Researcher: This nanobody covers a patch of strands and loops on the cAMP receptor protein from Stappiaceae.

The target: MPQDQLRPKCLEGSQSVSLPKGATVFRAGDPCRNFYLIESGSVRVDLMNSEGKSILLYRIGANETCVLTTSCLLSHESYSAEAVTESDVTALVIPANEFQARIASSEQFREIVFRSFSSRLTRLMAKVDEVSFASLNSRLAKRLLELAGKRDFVETTHERLAQDLGSAREVIGRKLTDWEKQGLIARHRGSIDILSRPALTVLCGQRD

The starting binder, numbered sequentially rather than by an antibody scheme: EVQLVESGGGLVQAGGSLRLSCVASGIDISNDVLAWYRQPPGNERDWVATIYKDNTNYADSVKGRFTVSRDNAKNTLYLQMNSLEPEDTATYYCWDLFNNIWGQGTLVTVSS

A model of the two together, with the target as the first chain:
Amino acid sequence: MPQDQLRPKCLEGSQSVSLPKGATVFRAGDPCRNFYLIESGSVRVDLMNSEGKSILLYRIGANETCVLTTSCLLSHESYSAEAVTESDVTALVIPANEFQARIASSEQFREIVFRSFSSRLTRLMAKVDEVSFASLNSRLAKRLLELAGKRDFVETTHERLAQDLGSAREVIGRKLTDWEKQGLIARHRGSIDILSRPALTVLCGQRD
Amino acid sequence: EVQLVESGGGLVQAGGSLRLSCVASGIDISNDVLAWYRQPPGNERDWVATIYKDNTNYADSVKGRFTVSRDNAKNTLYLQMNSLEPEDTATYYCWDLFNNIWGQGTLVTVSS
Repeated sequence: MPQDQLRPKCLEGSQSVSLPKGATVFRAGDPCRNFYLIESGSVRVDLMNSEGKSILLYRIGANETCVLTTSCLLSHESYSAEAVTESDVTALVIPANEFQARIASSEQFREIVFRSFSSRLTRLMAKVDEVSFASLNSRLAKRLLELAGKRDFVETTHERLAQDLGSAREVIGRKLTDWEKQGLIARHRGSIDILSRPALTVLCGQRD
Repeated sequence: EVQLVESGGGLVQAGGSLRLSCVASGIDISNDVLAWYRQPPGNERDWVATIYKDNTNYADSVKGRFTVSRDNAKNTLYLQMNSLEPEDTATYYCWDLFNNIWGQGTLVTVSS
């Protein structure tokens, strides 16, 4: 493939850098000073919690940009995640003031930035949903035990449980189906039997 | 205030060696990506080497001849240039990725 297909005209004059494997590109809390476009290699982006644990949000590969950098530059906020190279990486680096100027002046640059941003935002939203399911498990288990009290059954519907928890009926249904397969509950018309209170109690203790 | 100041450039004959220094102030060198670039006369600025902590990367044209290193106690980045060739003639700059700050440059001239 022709090498000039890797650097559109709207990116000419940008400073290129080669980063070694294991280099930090940005850290949580850093100000946004640069826009990065990856030409080769892979960058891993992790969300960090206050205890130093991390979860992978996404990877950035060739001809891609970072949605968090774009969001950060547009909102004038600090980074909420950490980015580290997983390989040797070649990237274009555009200072924040130049990024703003190019957004204003170049349709081609706008297209590159917003296409990449839209694609990555969709993947980020999917990851947030994935992380949230553990929290929903705890809340759903707690709610079932609250409604049951000392009894071994709850008179309720999937719709009512979804309303109680601020969730969609279909999400609650999937959770209850999974728990029924595991033998934790049994569903009936208008009611749910609690088959293992100890197991639901363990789920109540799961946080974050 | 973040500053980078290069020194150590000069005139050297082909096959010779020079060591460039870049003294950093206002940053913790151990936490930033730092790089050397060079701008040959009448040409664009070219990447030479990058260092992050103990990890380094080099342009193909300088591999085996140049070594980037740092001394955190002196807050200084070094470029050891060996087996110099006339094509290495350029103004050499250091660069801090996070702060997007360049030094003023130091001229290296390699005579044939």

Modeller: The structures are computed, so every effect on binding is a prediction, not a measurement. Each design is compared with the template, the best so far.

Researcher: Do Tyr52Gln and Asn55Asp, in the binder's CDR2, hurt binding?

Modeller: Yes, predicted binding suffers badly. Tyr52 lay against the target's Gly22, Ala23 and Thr24, hydrogen-bonding to Thr24, while Asn55 touched Pro20 and bonded to Lys21's backbone. No reliable pose remains, and either swap could be responsible.

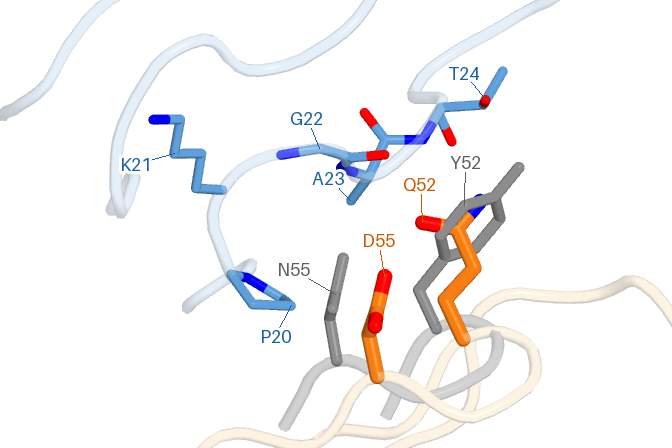
Tyr52Gln and Asn55Asp beside target residues Pro20 to Thr24, with old side chains gray, new ones orange and the target blue. Dashes in these pictures mark polar contacts in a single prediction; the description keeps to bonds found in a majority of the models.

Researcher: Is Tyr52Gly tolerated without loss of affinity?

Modeller: No, predicted affinity falls sharply and the pose becomes uncertain. Glycine leaves nothing to cover that target loop, suggesting Tyr52's side chain is an anchor.

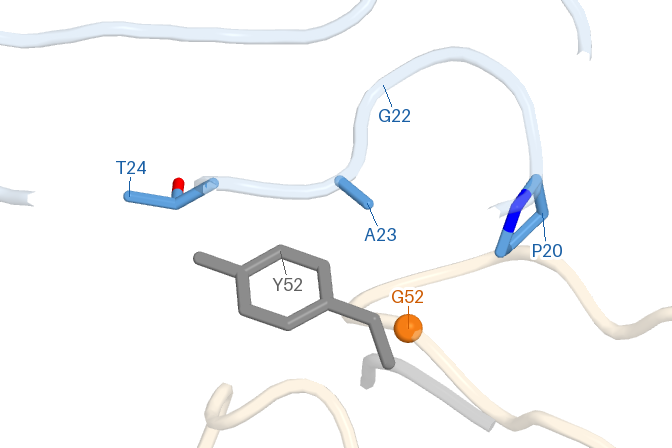
Tyr52Gly near the target's Gly22, Ala23 and Thr24.

Researcher: Would Asn99Tyr, in CDR3, disrupt binding?

Modeller: No, it enhances modelled binding and becomes the template. Tyrosine trades a hydrogen bond to the target's Arg33 for a glancing touch, which hardly explains the gain. New contacts from the binder's Tyr37 and Trp95 to Gln15 may contribute.

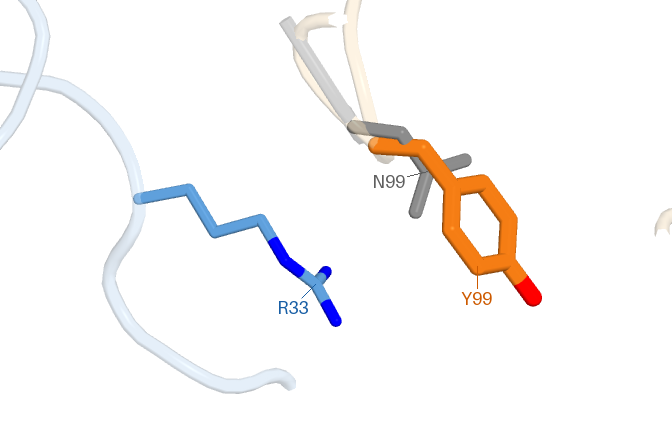
Asn99Tyr near the target's Arg33.

Researcher: Estimate whether Asn57Gly, in CDR2, improves, impairs or maintains binding.

Modeller: It likely impairs it severely. Asn57 hydrogen-bonded to the target's Ser18 and Leu19's backbone, and rested on Pro20. Glycine holds no lasting contact, and gains elsewhere apparently cannot compensate.

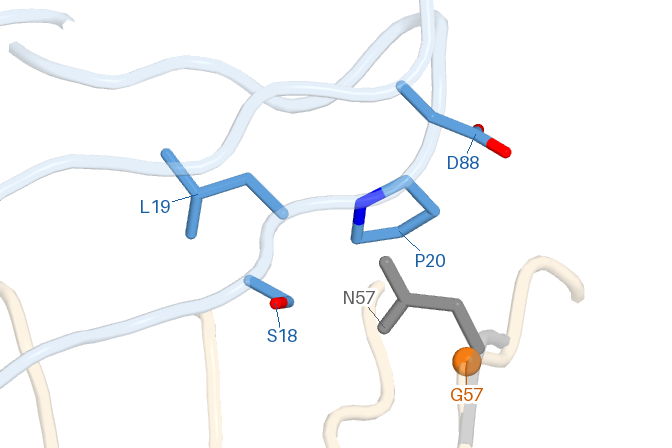
Asn57Gly near the target's Ser18, Leu19 and Pro20.

Researcher: Do Leu97Trp and Tyr99Gln, both in CDR3, raise, lower or preserve binding?

Modeller: They lower predicted binding. Leu97 touched the target's Tyr36 and made a backbone hydrogen bond to Asn34; tryptophan instead contacts Leu19, Val25 and Val93. Gln99, like tyrosine, only grazes Arg33. Losing the Asn34 bond may matter, but the swaps cannot be separated.

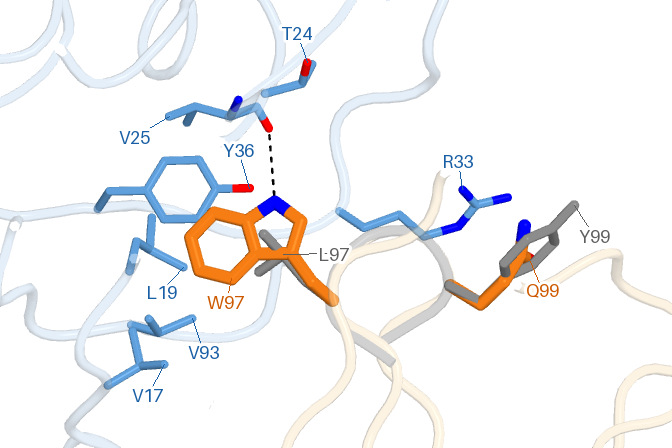
Leu97Trp and Tyr99Gln with the target's Leu19, Val25, Arg33, Tyr36 and Val93.

Researcher: Do Asn31Leu in CDR1 and Phe98Leu in CDR3 hurt binding?

Modeller: No, computed binding is essentially unchanged, so the template stays. Leu31's backbone bonds to the target's Arg27, which Asn31 only brushed. Leu98 keeps Phe98's contact with Asp30 and adds Pro31, but loses a backbone bond to Arg33. These changes may cancel.

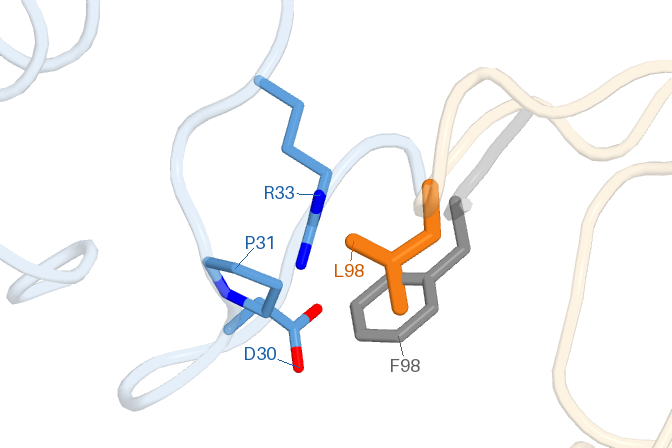
Phe98Leu near the target's Asp30, Pro31 and Arg33.

Researcher: Is Asn57Asp tolerated?

Modeller: No, much of the predicted affinity is lost. Aspartate gives up asparagine's bonds to Ser18 and Leu19 and puts a negative charge beside the target's Asp88, which probably repels it.

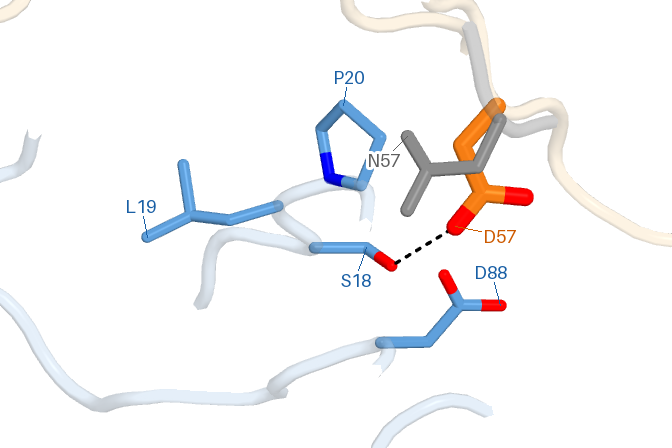
Asn57Asp near the target's Ser18, Leu19 and Asp88.

Researcher: Would Asn57Phe disrupt binding?

Modeller: Yes, modelled binding is badly disrupted, with no dependable pose. The rigid ring may not fit where asparagine met the target's Ser18, Leu19 and Pro20.

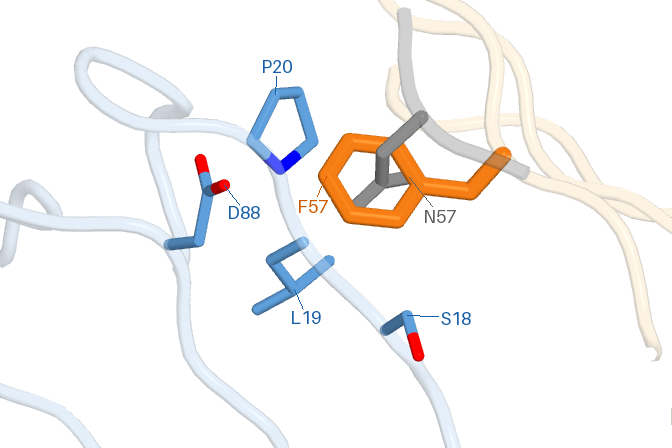
Asn57Phe near the target's Ser18, Leu19 and Pro20.

Researcher: What is your estimate for Asn57Leu with Phe98Gln?

Modeller: Binding likely improves, and both enter the template. Leu57 replaces hydrogen bonds with packing across the target's Ser18, Leu19, Pro20 and Asp88. Gln98 leaves Asp30, keeps the backbone bond to Arg33 and adds hydrogen bonds to the backbones of Thr24 and Val25. Either swap could supply the gain.

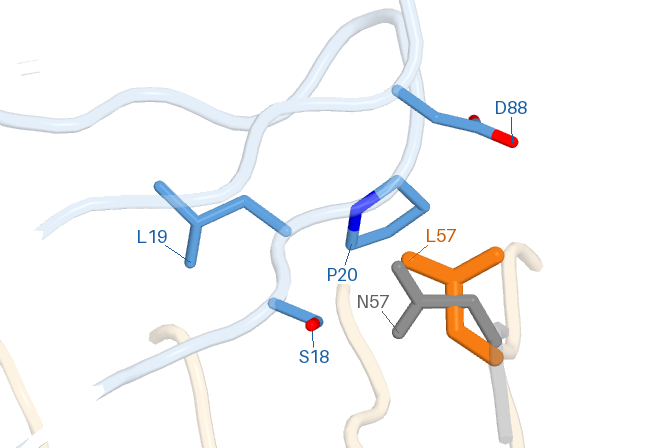
Asn57Leu with the target's Ser18, Leu19, Pro20 and Asp88.

Researcher: Do Tyr52Leu and Asn55Val raise, lower or preserve binding?

Modeller: They lower it greatly in the prediction, leaving the placement unresolved. Leucine lacks the flat ring that covered the target's Gly22 to Thr24, and valine's side chain cannot bond to Lys21's backbone. Both losses may count.

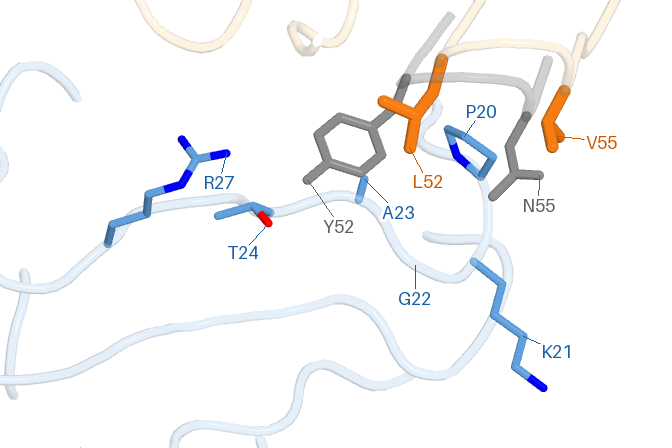
Tyr52Leu and Asn55Val beside target residues Pro20 to Thr24.

Researcher: Does Tyr52Arg hurt binding?

Modeller: Yes, heavily: the prediction finds no trustworthy pose. Arginine is large, but flexible and charged, so size alone seems insufficient against the target's Gly22 to Thr24.

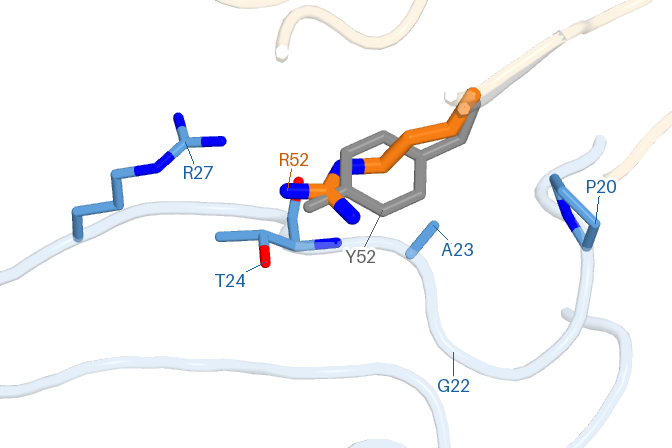
Tyr52Arg laid onto the earlier pose, near the target's Gly22, Ala23, Thr24 and Arg27.

Researcher: Are Asn55Tyr and Leu97Val tolerated?

Modeller: No, predicted affinity drops. Tyr55 still touches the target's Pro20 but loses the Lys21 bond. Val97 keeps the Asn34 bond while exchanging Tyr36 for Val17. The binder's neighbouring Gln98 also loses its bonds to Val25 and Arg33, so the cost may be spread out.

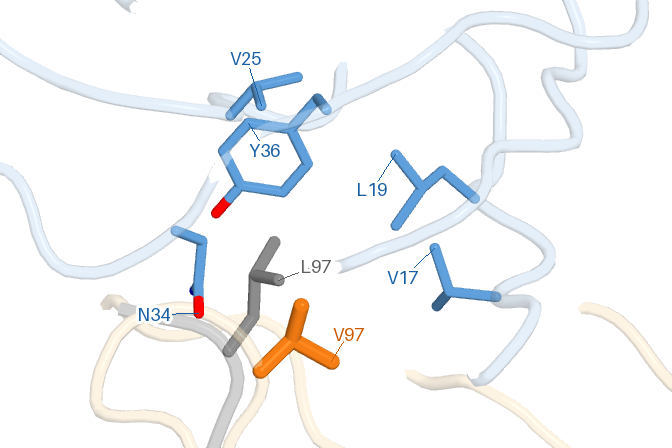
Leu97Val near the target's Val17, Asn34 and Tyr36.

Researcher: Would Val33Asp, in CDR1, disrupt binding?

Modeller: Yes, severely, and the model cannot settle on a pose. Val33 rested against the target's Leu19, and a charge beside that hydrophobic side chain is probably costly.

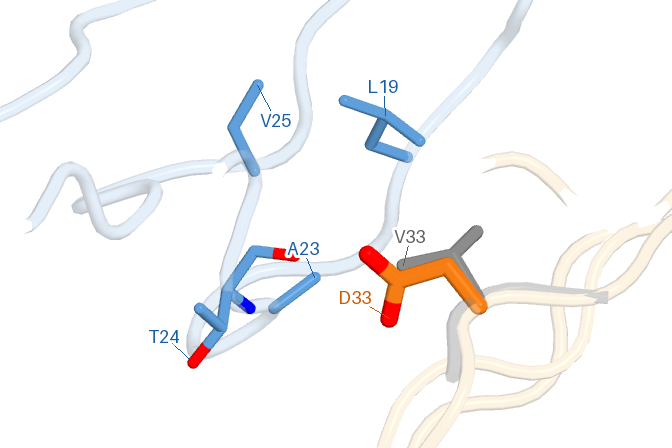
Val33Asp laid onto the earlier pose, near the target's Leu19, Ala23 and Val25.

Researcher: How would you estimate Asn31Asp with Leu57Phe?

Modeller: They likely impair binding greatly, with no credible pose. Asn31's backbone bonded to the target's Arg27, and Leu57 covered Ser18 to Pro20 and Asp88. Phe57 was already damaging alone, so this says little about Asp31.

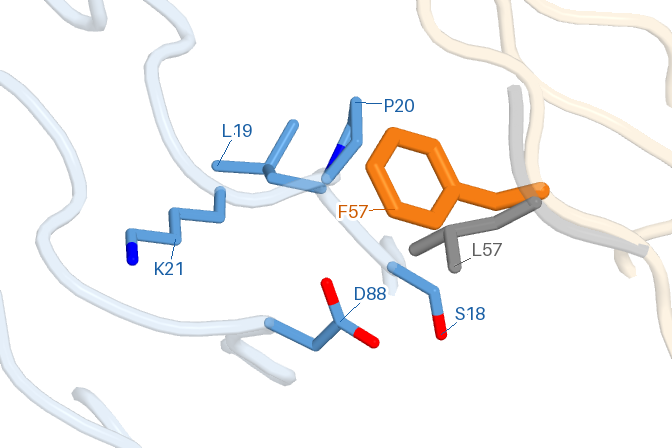
Leu57Phe laid onto the earlier pose, near the target's Ser18, Pro20 and Asp88.

Researcher: Does Asn100Ser, in CDR3, raise, lower or preserve binding?

Modeller: It raises predicted binding and joins the template. Serine keeps the hydrogen bond to the target's Asn34 but packs against Arg33 instead. The binder's Trp47 gains Val17 and Leu97 gains Val25, while Val33 loses Leu19. The smaller side chain may let the interface settle better.

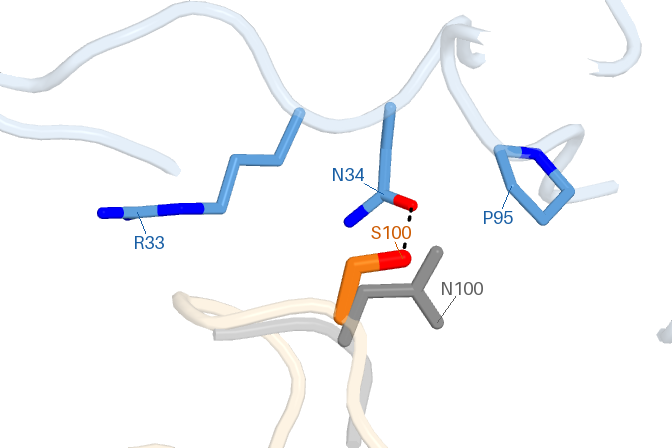
Asn100Ser with the target's Arg33, Asn34 and Pro95.

Researcher: Does Tyr52Phe hurt binding?

Modeller: No, modelled binding is about the same, and the template keeps tyrosine. Phenylalanine still covers the target's Gly22 to Thr24, though the Thr24 hydrogen bond and Trp47's contact with Val17 disappear. The ring seems to matter more than the hydroxyl.

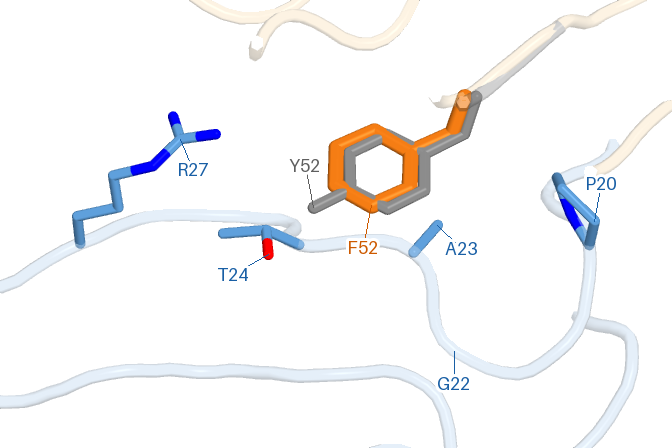
Tyr52Phe near the target's Gly22, Ala23 and Thr24.

Researcher: Is Leu57Arg tolerated?

Modeller: Yes, with predicted affinity about level, so leucine stays. Arginine gives up the target's Leu19 but still contacts Pro20, hydrogen-bonds to Ser18 and forms a salt bridge with Asp88. The cost of shedding water may offset those polar gains.

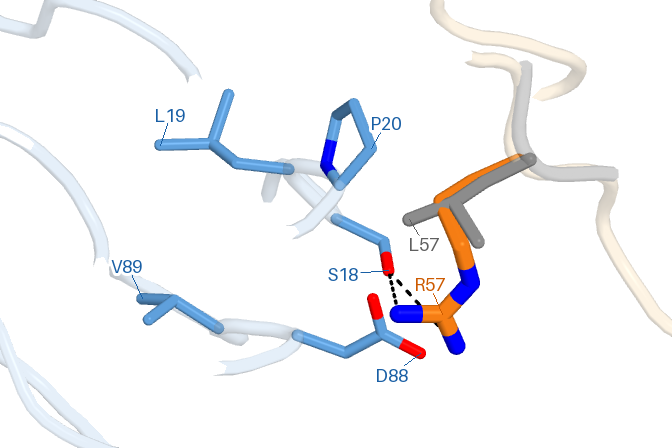
Leu57Arg with the target's Ser18, Pro20 and Asp88.

Researcher: Which design is best overall?

Modeller: The one carrying Asn57Leu, Phe98Gln, Asn99Tyr and Asn100Ser. It is predicted to bind far better than the start, with a confidently modelled interface.

Its sequence: EVQLVESGGGLVQAGGSLRLSCVASGIDISNDVLAWYRQPPGNERDWVATIYKDNTLYADSVKGRFTVSRDNAKNTLYLQMNSLEPEDTATYYCWDLQYSIWGQGTLVTVSS

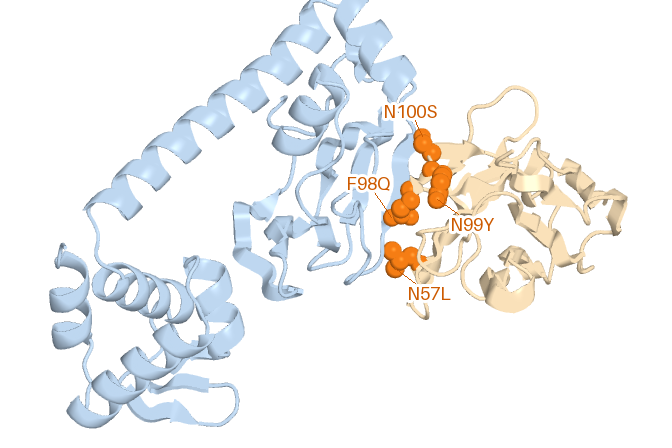
The final complex, with the target pale blue, the binder pale orange and changed side chains as orange spheres.

Researcher: What does this target want from a binder?

Modeller: In CDR2, the predictions favor tyrosine or phenylalanine at 52, covering the target's Gly22 to Thr24. At 57 they favor leucine or arginine, reaching Ser18, Pro20 and Asp88; asparagine is workable too.

In CDR3, they favor a small polar serine at 100, bonding to the target's Asn34, and tyrosine at 99, for unclear reasons. Gln98's bonds to the target backbone look useful, as does keeping Leu97 and CDR2's Asn55, though those positions changed only in pairs. The binder's Tyr37, Trp47, Thr50, Trp95 and Trp102 hold the target's Gln15 to Ser18 strand and its surroundings, but remain untested.

The predictions argue against losing the aromatic ring at binder position 52, putting glycine, aspartate or phenylalanine at 57, or placing aspartate at 33 beside the target's Leu19.